# Mutating a nanobody against a DUF1801 protein

Our target is a bacterial DUF1801 domain-containing protein: MELTEYLANIPKSRKSRFESIRKRIKILYLKAKESMRYKMPTYEFAEGWVALANQKSYISLYTCSFAHIAEFKDKHGTIKTGRGCINFRDRDEIPLTDLDSVIQSAMEFRH

Our starting nanobody, numbered sequentially along its chain: QVQLQESGGGLVQAGGSLRLSCAVSGINFSRSIMYWYRQAPGKQRELVAIIATDSTTDYADSAKGRFTISRDNTKNTVYLQMDNLKPEDTAVYYCNALRLYSSYWGQGTQVTVSS

The two are predicted to dock like this:
């Protein structure tokens, strides 16, 4: 699936939330390479990366390891996380400034 | 010791301009993401502008076209040029620095816009 098609398929009810995170990644790391490398919008900078996915029930921000997410999870315990991802349900408020820390960590440090 | 010191606030008539400055010490300024926030009486603190380490910028809708964020890495200083000020811009303005998981705030500078 091409990037343009992927973005067009995001449900209207989620598009603003998805684009707010995508825009934040691009503002913070304008020179990051945007691709569909992991079958979702993927942003690579230096040797680090993040990926942003529209899932069935939530929006996922992926990183390479829980180390990038641990402090976010400690502060936002009610927001669901996986081993290397944050899963924003439709009812979750997205704390963009705290997410900036996750993005910076994932882009500038390998694990 | 990390310090952020805002300056340049004051009283100005509607339609006027102010330039805020925030001098930063004690952190790697060139690798810090810099923000301006504001808080009006009785309201929640709100983001006004962002400037990334490569000087890419973004603005809240209320600031677009009127405010300009900039940075000078040789002076470790971030600026907010505010033009065409309106009474609803009256607030305490804060600079904020993010370096990885450490976030640092200035004390704030008052901006008051009279009608």
């Amino acid at each position: 699936m091409e990037l343009t098609e992927y973005l067009a398929n995001i449900p209207k009810s989620r598009k603003s939330r998805f684009e707010s995170i995508r825009k934040r990644i691009k503002i913070l790391y304008l020179k990051a390479k945007e691709s569909m490398r992991y079958k979702m919008p993927t942003y690579e900078f230096a040797e680090g990366w993040v990926a942003l996915a529209n899932q069935k029930s939530y929006i996922s921000l992926y990183t390479c390891s829980f180390a990038h997410i641990a402090e976010f999870k400690d502060k936002h315990g009610t927001i669901k996380t996986g081993r290397g991802c944050i899963n924003f349900r439709d009812r979750d408020e997205i704390p963009l400034t705290d997410l900036d820390s996750v993005i910076q960590s994932a882009m500038e440090f390998r694990h | 010791q990390v310090q952020l010191q805002e300056s340049g606030g004051g009283l100005v008539q509607a339609g006027g301009s102010l330039r805020l400055s925030c001098a930063v010490s004690g952190i790697n300024f060139s690798r810090s993401i810099m923000y301006w926030y504001r808080q009006a009486p009785g309201k929640q603190r709100e983001l006004v502008a962002i400037i990334a380490t490569d000087s890419t910028t973004d603005y809240a809708d209320s600031a677009k076209g009127r405010f300009t964020i900039s940075r000078d890495n040789t002076k470790n200083t971030v600026y907010l040029q505010m033009d065409n000020l309106k009474p609803e811009d009256t607030a305490v303005y804060y600079c904020n620095a993010l370096r990885l998981y450490s976030s640092y705030w200035g004390q704030g500078t008052q901006v008051t816009v009279s009608s």

Every structure and binding change here is a computer's prediction, not an experimental observation.

## R31Q and Y35W

We begin in the nanobody's CDR1, where Arg31 forms a salt bridge with target Glu108 and Tyr35 hydrogen-bonds to target Asp100. The predicted call on R31Q with Y35W: binding falls sharply.

The model cannot place this candidate reliably. Glutamine gives up the charge and tryptophan the hydroxyl, so either could be responsible.

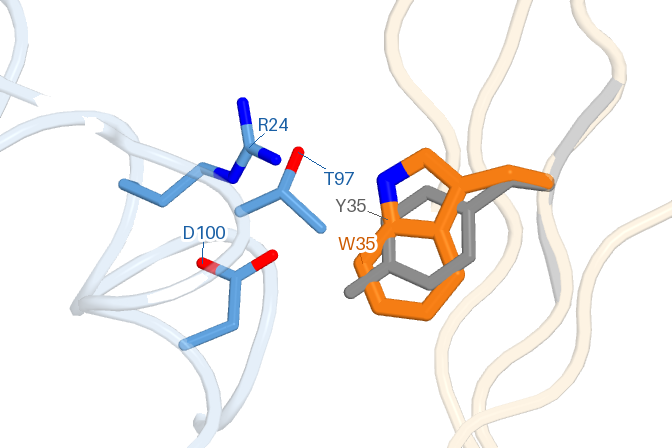
Y35W laid onto the earlier pose near target Arg24, Thr97 and Asp100, with the old side chain gray, the new one orange and the target blue. Each close-up shows one of several predicted models, with close polar atoms joined by dashes; the text counts only contacts that most of the models share.

## A52S and Y101N

Ala52, in CDR2, rests against target Leu28. Tyr101, in CDR3, hydrogen-bonds to the backbone of target His68 and lies against Glu71, Ser101 and Ser105. Let's talk about A52S with Y101N: the pair is predicted to help binding, and becomes the running best.

Ser52 keeps the Leu28 contact and adds a hydrogen bond to the backbone of target Ile27. Asn101 trades the ring's contacts for a backbone hydrogen bond to target Gln104. Serine's small polar addition may explain the gain, but we cannot separate the mutations.

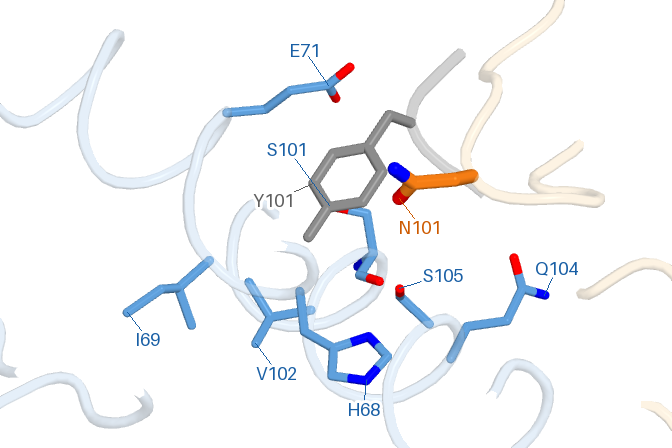
Y101N among target His68, Glu71, Ser101, Gln104 and Ser105.

## N101H

We stay with the nanobody's Asn101 and its backbone bond to target Gln104. Given N101H, the candidate is expected to roughly equal the running best, so we keep asparagine.

Histidine bonds to target Ser105 instead, and binder Asp54 loses touch with target Lys31. Exchanging one polar contact for another probably leaves little net benefit.

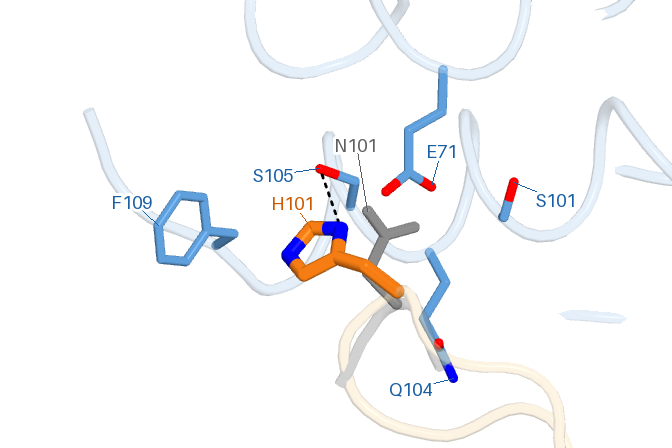
N101H near target Glu71, Gln104 and Ser105.

## I50F and S52W

In CDR2, Ile50 leans on target Arg24, while Ser52 meets Leu28 and the Ile27 backbone. I50F with S52W on the target: probable impairment, and a large one.

No dependable complex emerges. Two aromatic rings may be too much to fit against this target helix.

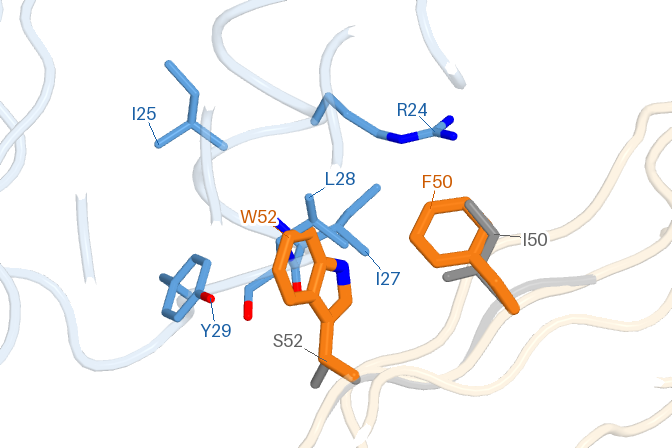
S52W and I50F laid onto the earlier pose by target Arg24, Ile27 and Leu28.

## S52F and L98Y

Now we pair a mutation of Ser52, beside target Ile27 and Leu28, with one in CDR3. There, Leu98 contacts target Asp100, Ser101 and Gln104, with a backbone hydrogen bond to the last. For S52F with L98Y, the prediction is greatly reduced binding.

The binding geometry is again uncertain. Crowding is plausible at either position, and phenylalanine also lacks serine's hydroxyl.

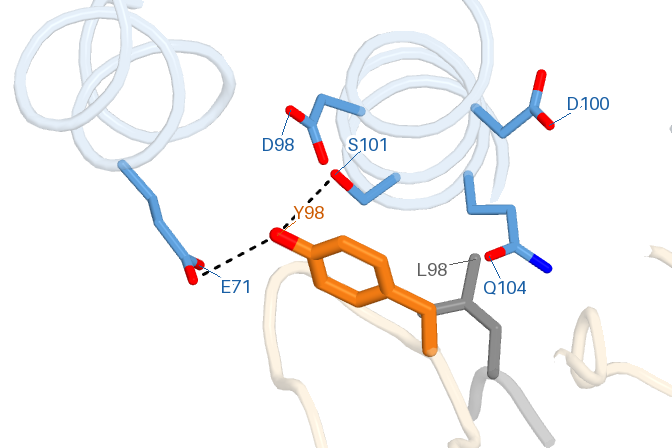
L98Y near target Asp100, Ser101 and Gln104.

## L98I and N101S

The nanobody's Leu98 and Asn101 both make backbone bonds to target Gln104, and Leu98 also lies against Asp100 and Ser101. Consider L98I with N101S. In the model, they hurt binding badly.

Ile98 retains only target Ser101, the new serine merely grazes the surface, and binder Leu100 loses target Phe109. Binder Arg31 and Ile33 pick up Gln104, apparently without compensating. Branching nearer the backbone at 98, or shrinking 101, may loosen the loop's fit.

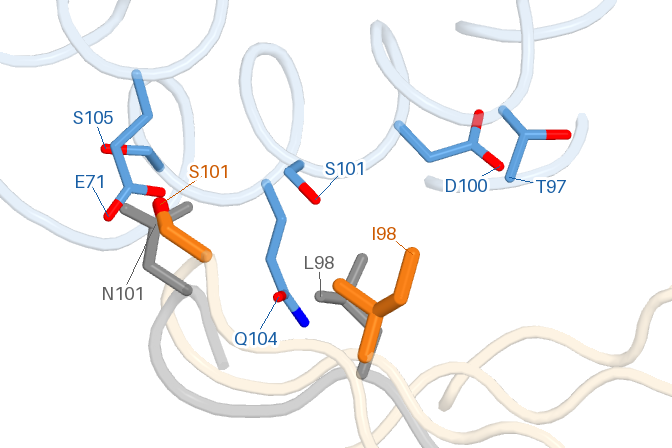
L98I and N101S with target Asp100, Ser101, Gln104 and Ser105.

## I50L and S52N

We return to binder Ile50, on target Arg24, and Ser52, on Ile27 and Leu28. With I50L and S52N, we expect the candidate to fall far short of the running best.

Even these modest changes leave the model unsure where the nanobody sits. This patch may demand a precise shape, though we have no contacts to confirm that.

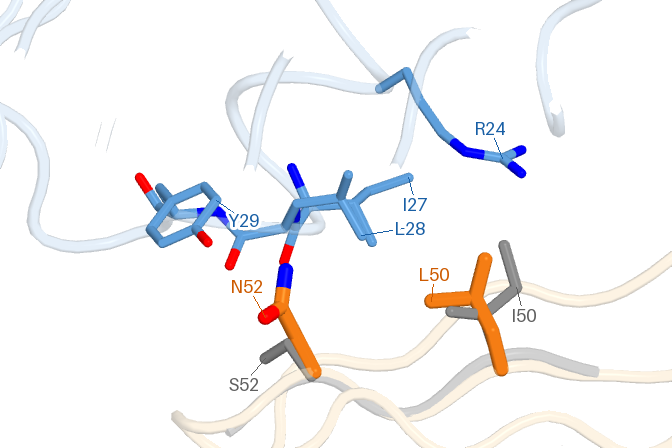
S52N and I50L laid onto the earlier pose near target Arg24, Ile27 and Leu28.

## S30L and D54E

Ser30, in CDR1, has no consistent partner, and Asp54, in CDR2, touches target Lys31. S30L with D54E is a probable improvement in binding, and we carry both forward.

Glu54 keeps that contact and hydrogen-bonds to the backbone of target Leu30 and Lys31. Its extra methylene presumably lets the carboxylate reach this loop. The nanobody's new leucine still finds no lasting partner, so glutamate is the likelier contributor, although it is never tested alone.

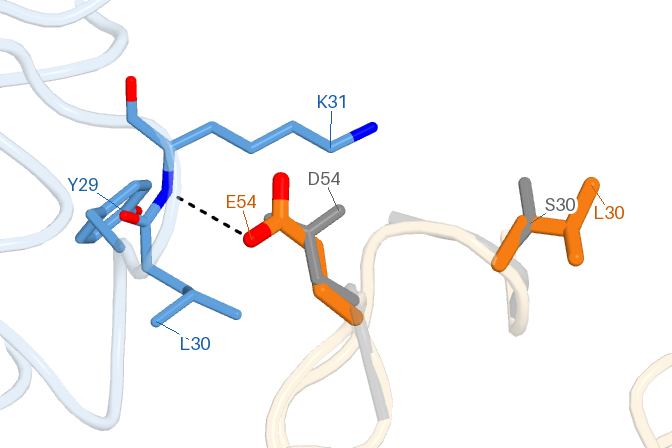
D54E and S30L with target Tyr29, Leu30 and Lys31.

## Y35N

Binder Tyr35 both hydrogen-bonds to target Asp100 and rests against it. We look at Y35N alone, and the predicted call is much weaker binding.

The model finds no convincing arrangement. Asparagine can donate a hydrogen bond, but probably lacks the reach and shape that tyrosine supplies.

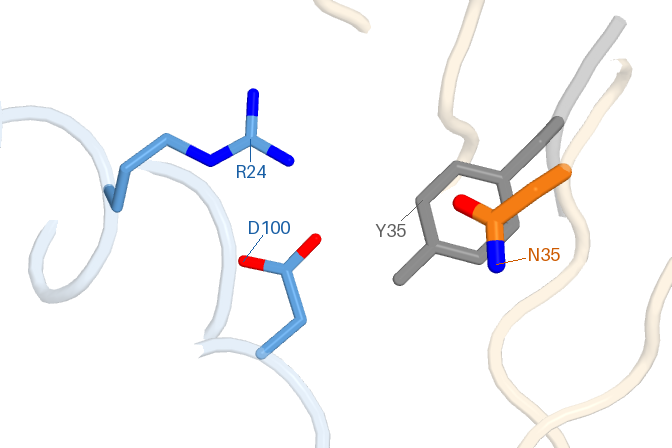
Y35N near target Arg24 and Asp100.

## I33S

Ile33, in CDR1, makes a hydrophobic contact with target Leu28. What about I33S? It is computed to hurt binding severely.

Serine scarcely reaches Leu28. In CDR3, Leu98 loses its backbone bond to target Gln104, and Arg99 its salt bridge with Glu108. This suggests that isoleucine's nonpolar bulk helps seat the wider interface.

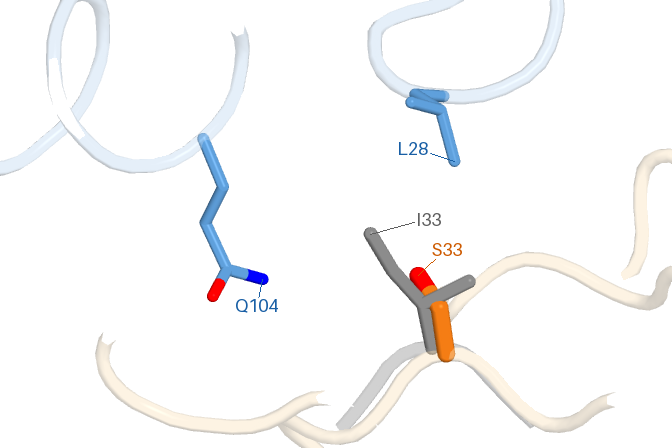
I33S with target Leu28 and Gln104.

## L98H and L100S

Binder Leu98 lies along target Asp100, Ser101 and Gln104, while binder Leu100 touches Phe109 and bonds through the backbone to Gln104. Given L98H and L100S, expected binding lands far below the running best.

His98 contacts target Thr97 and hydrogen-bonds to Ser101. Ser100 keeps the backbone bond but loses Phe109. Binder Tyr35 and Tyr37 gain Thr97, while Arg99 loses its salt bridge. The interface seems to shift when these leucines turn polar.

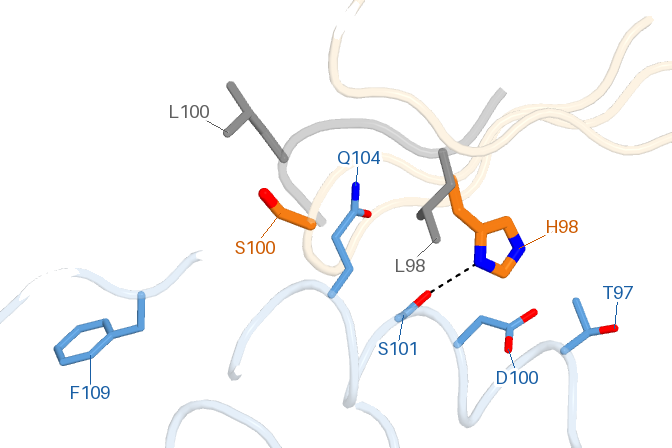
L98H and L100S with target Thr97, Ser101, Gln104 and Phe109.

## T57I and L100M

Thr57, in CDR2, only brushes target Ile27, and binder Leu100 engages Gln104 and Phe109. T57I with L100M on the target: a probable wash, so neither is kept.

Ile57 makes no persistent contact, while Met100 preserves leucine's interactions. A flexible hydrophobic side chain appears to serve about as well beside Phe109.

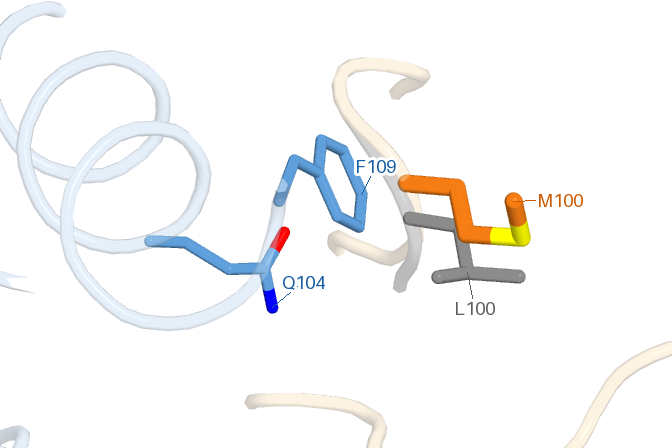
L100M beside target Gln104 and Phe109.

## N101F

In the current running best, binder Asn101 only skims target Glu71, Ser101, Gln104 and Ser105. The predicted call on N101F: it enhances binding, giving us a new running best.

Phenylalanine settles against Glu71, Ser101 and Ser105. Next door, binder Leu100 gains contact with Gln104 and Ser105 and a backbone bond to Ser101, although Leu98 lets go of Ser101 and Gln104. A broad nonpolar ring probably covers this surface better than asparagine or the smaller, polar histidine ring.

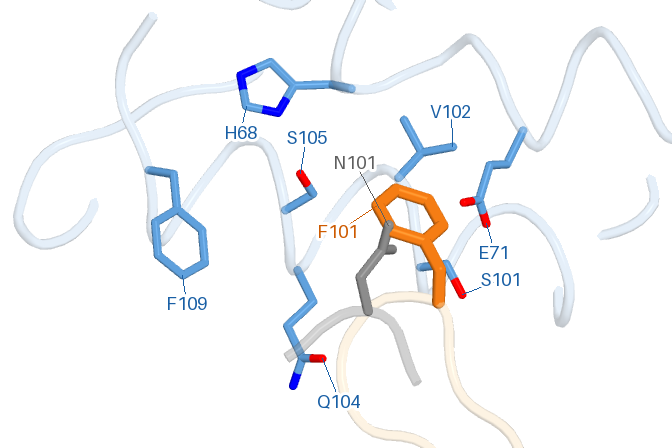
N101F among target Glu71, Ser101, Gln104 and Ser105.

## Y35K and L98Q

Both of these nanobody residues now meet target Asp100, Tyr35 by a hydrogen bond and Leu98 by packing. Let's take Y35K with L98Q. They are predicted to hurt binding, so Tyr35 and Leu98 stay.

Lys35 forms a salt bridge with Asp100, but also brings positive charge near target Arg24. Gln98 makes only glancing contacts, and binder Leu100 loses its bond to target Ser101. Repulsion and poorer packing may outweigh the new salt bridge.

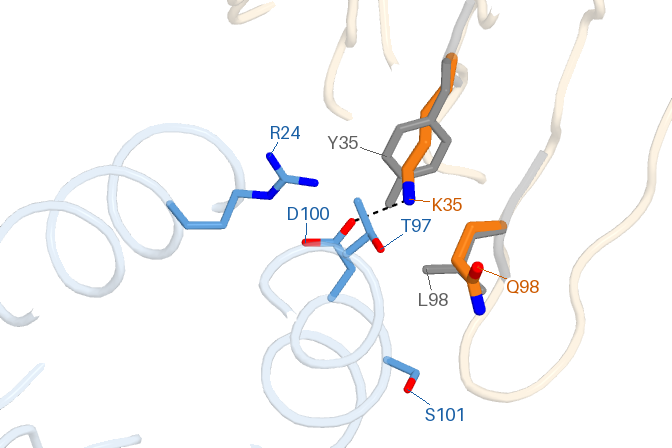
Y35K and L98Q near target Arg24, Asp100 and Ser101.

## T56I and F101M

Thr56, in CDR2, sits against target Ile27, and binder Phe101 covers Glu71, Ser101 and Ser105. With T56I and F101M, the candidate is expected to trail the running best.

Ile56 adds target Leu30, but Met101 holds only Ser105. Binder Arg31 and Leu100 also lose backbone hydrogen bonds. The missing ring is the likelier cause, though the pairing leaves that open.

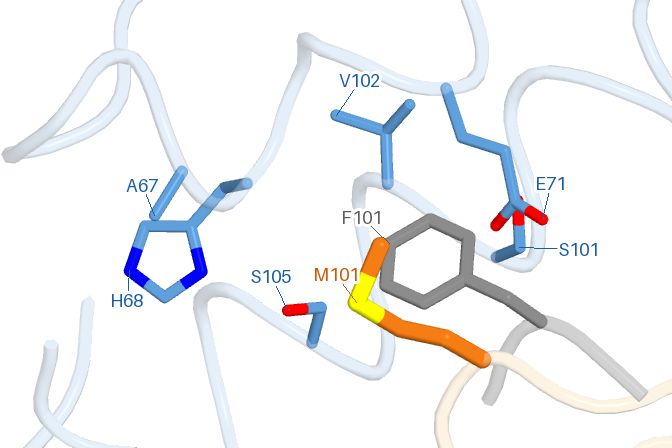
F101M near target Glu71, Ser101 and Ser105.

## R31E and Y35H

Binder Arg31 has its salt bridge to target Glu108 and now a backbone bond to Gln104, while Tyr35 bonds to Asp100. R31E with Y35H: a probable major loss of binding.

His35 preserves the Asp100 bond. Glu31, however, hardly touches Gln104, and both it and binder Arg99 lack a salt bridge to Glu108. Placing an acid near an acid is the natural suspect, though histidine may contribute.

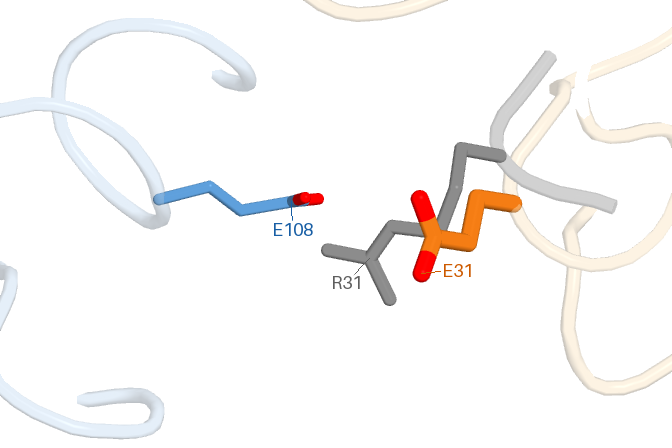
R31E with target Glu108.

## L98F and R99I

In CDR3, Leu98 rests on target Asp100 and Arg99 pairs with Glu108. Looking at L98F with R99I, the model calls for a steep drop in binding.

It offers no trustworthy placement. Isoleucine cannot form the salt bridge, and phenylalanine may fit poorly where leucine sits.

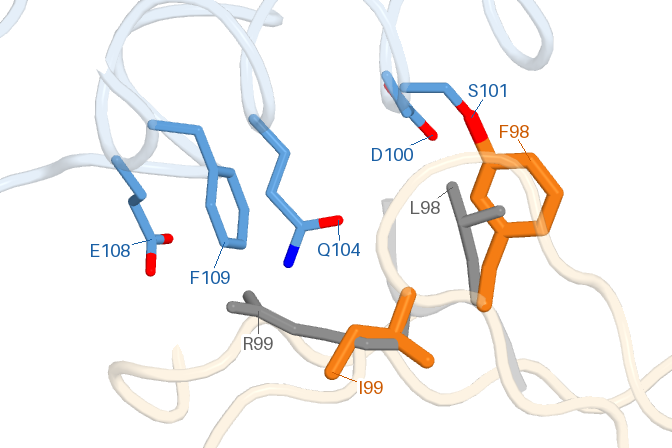
L98F and R99I near target Asp100, Gln104 and Glu108.

## I33S alongside Phe101

Binder Ile33 still contacts target Leu28, now with Phe101 present in CDR3. Let's revisit I33S. It is predicted to hurt binding, though less drastically than before, and we keep isoleucine.

Ser33 finds a hydrogen bond to target Gln104, but binder Arg31 loses its own, and both Ser33 and Ser52 are out of contact with Leu28. A polar contact apparently cannot replace the hydrophobic packing.

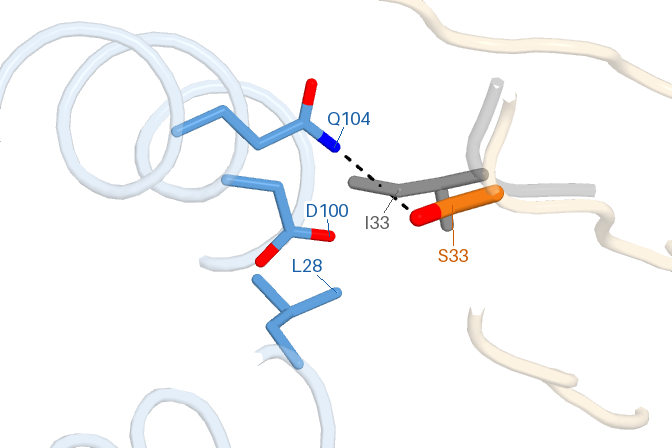
I33S near target Leu28, Asp100 and Gln104.

## What this target wants

The best design overall carries S30L, A52S, D54E and Y101F. It has a confidently modelled interface and is predicted to bind far better than the start.

Here is its sequence: QVQLQESGGGLVQAGGSLRLSCAVSGINFLRSIMYWYRQAPGKQRELVAIISTESTTDYADSAKGRFTISRDNTKNTVYLQMDNLKPEDTAVYYCNALRLFSSYWGQGTQVTVSS

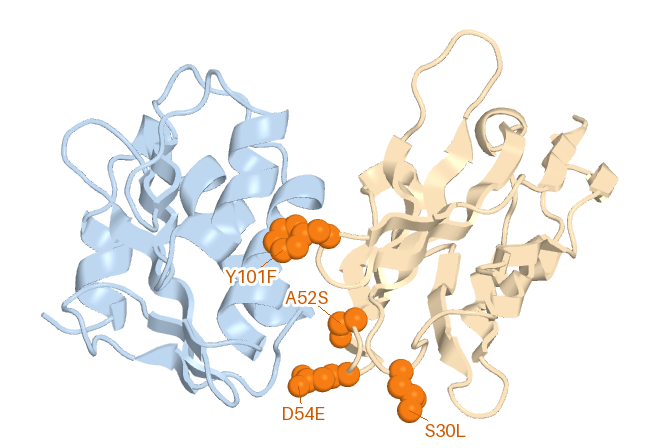
The final complex, with the target pale blue, the nanobody pale orange and the side chains that differ from the start as orange spheres.

Around target Arg24, Ile27 and Leu28, the predictions favor a close fit: hydrophobic Ile33, Ile50 and a small Ser52 that bonds to the backbone. Binder Thr56 and Asp58 also cover Ile27, with Asp58 pairing with target Lys23, while Glu54 reaches the neighboring loop. Framework Lys64 remains near Lys23, an untested like-charge pairing.

Along the target helix from Asp100 to Glu108, they favor tyrosine at binder position 35, leucine at 98, and positive arginines at 31 and 99 facing Glu108. Position 100 suits leucine or methionine against target Phe109, and 101 does best with phenylalanine.

The predictions argue against shortening binder Ile33 or Tyr35 to small polar residues. Less directly, since these changes come in pairs, they discourage enlarging 52, replacing Ile50 or Leu98, making 100 polar, removing the charges that face target Glu108, and adding positive charge beside target Arg24.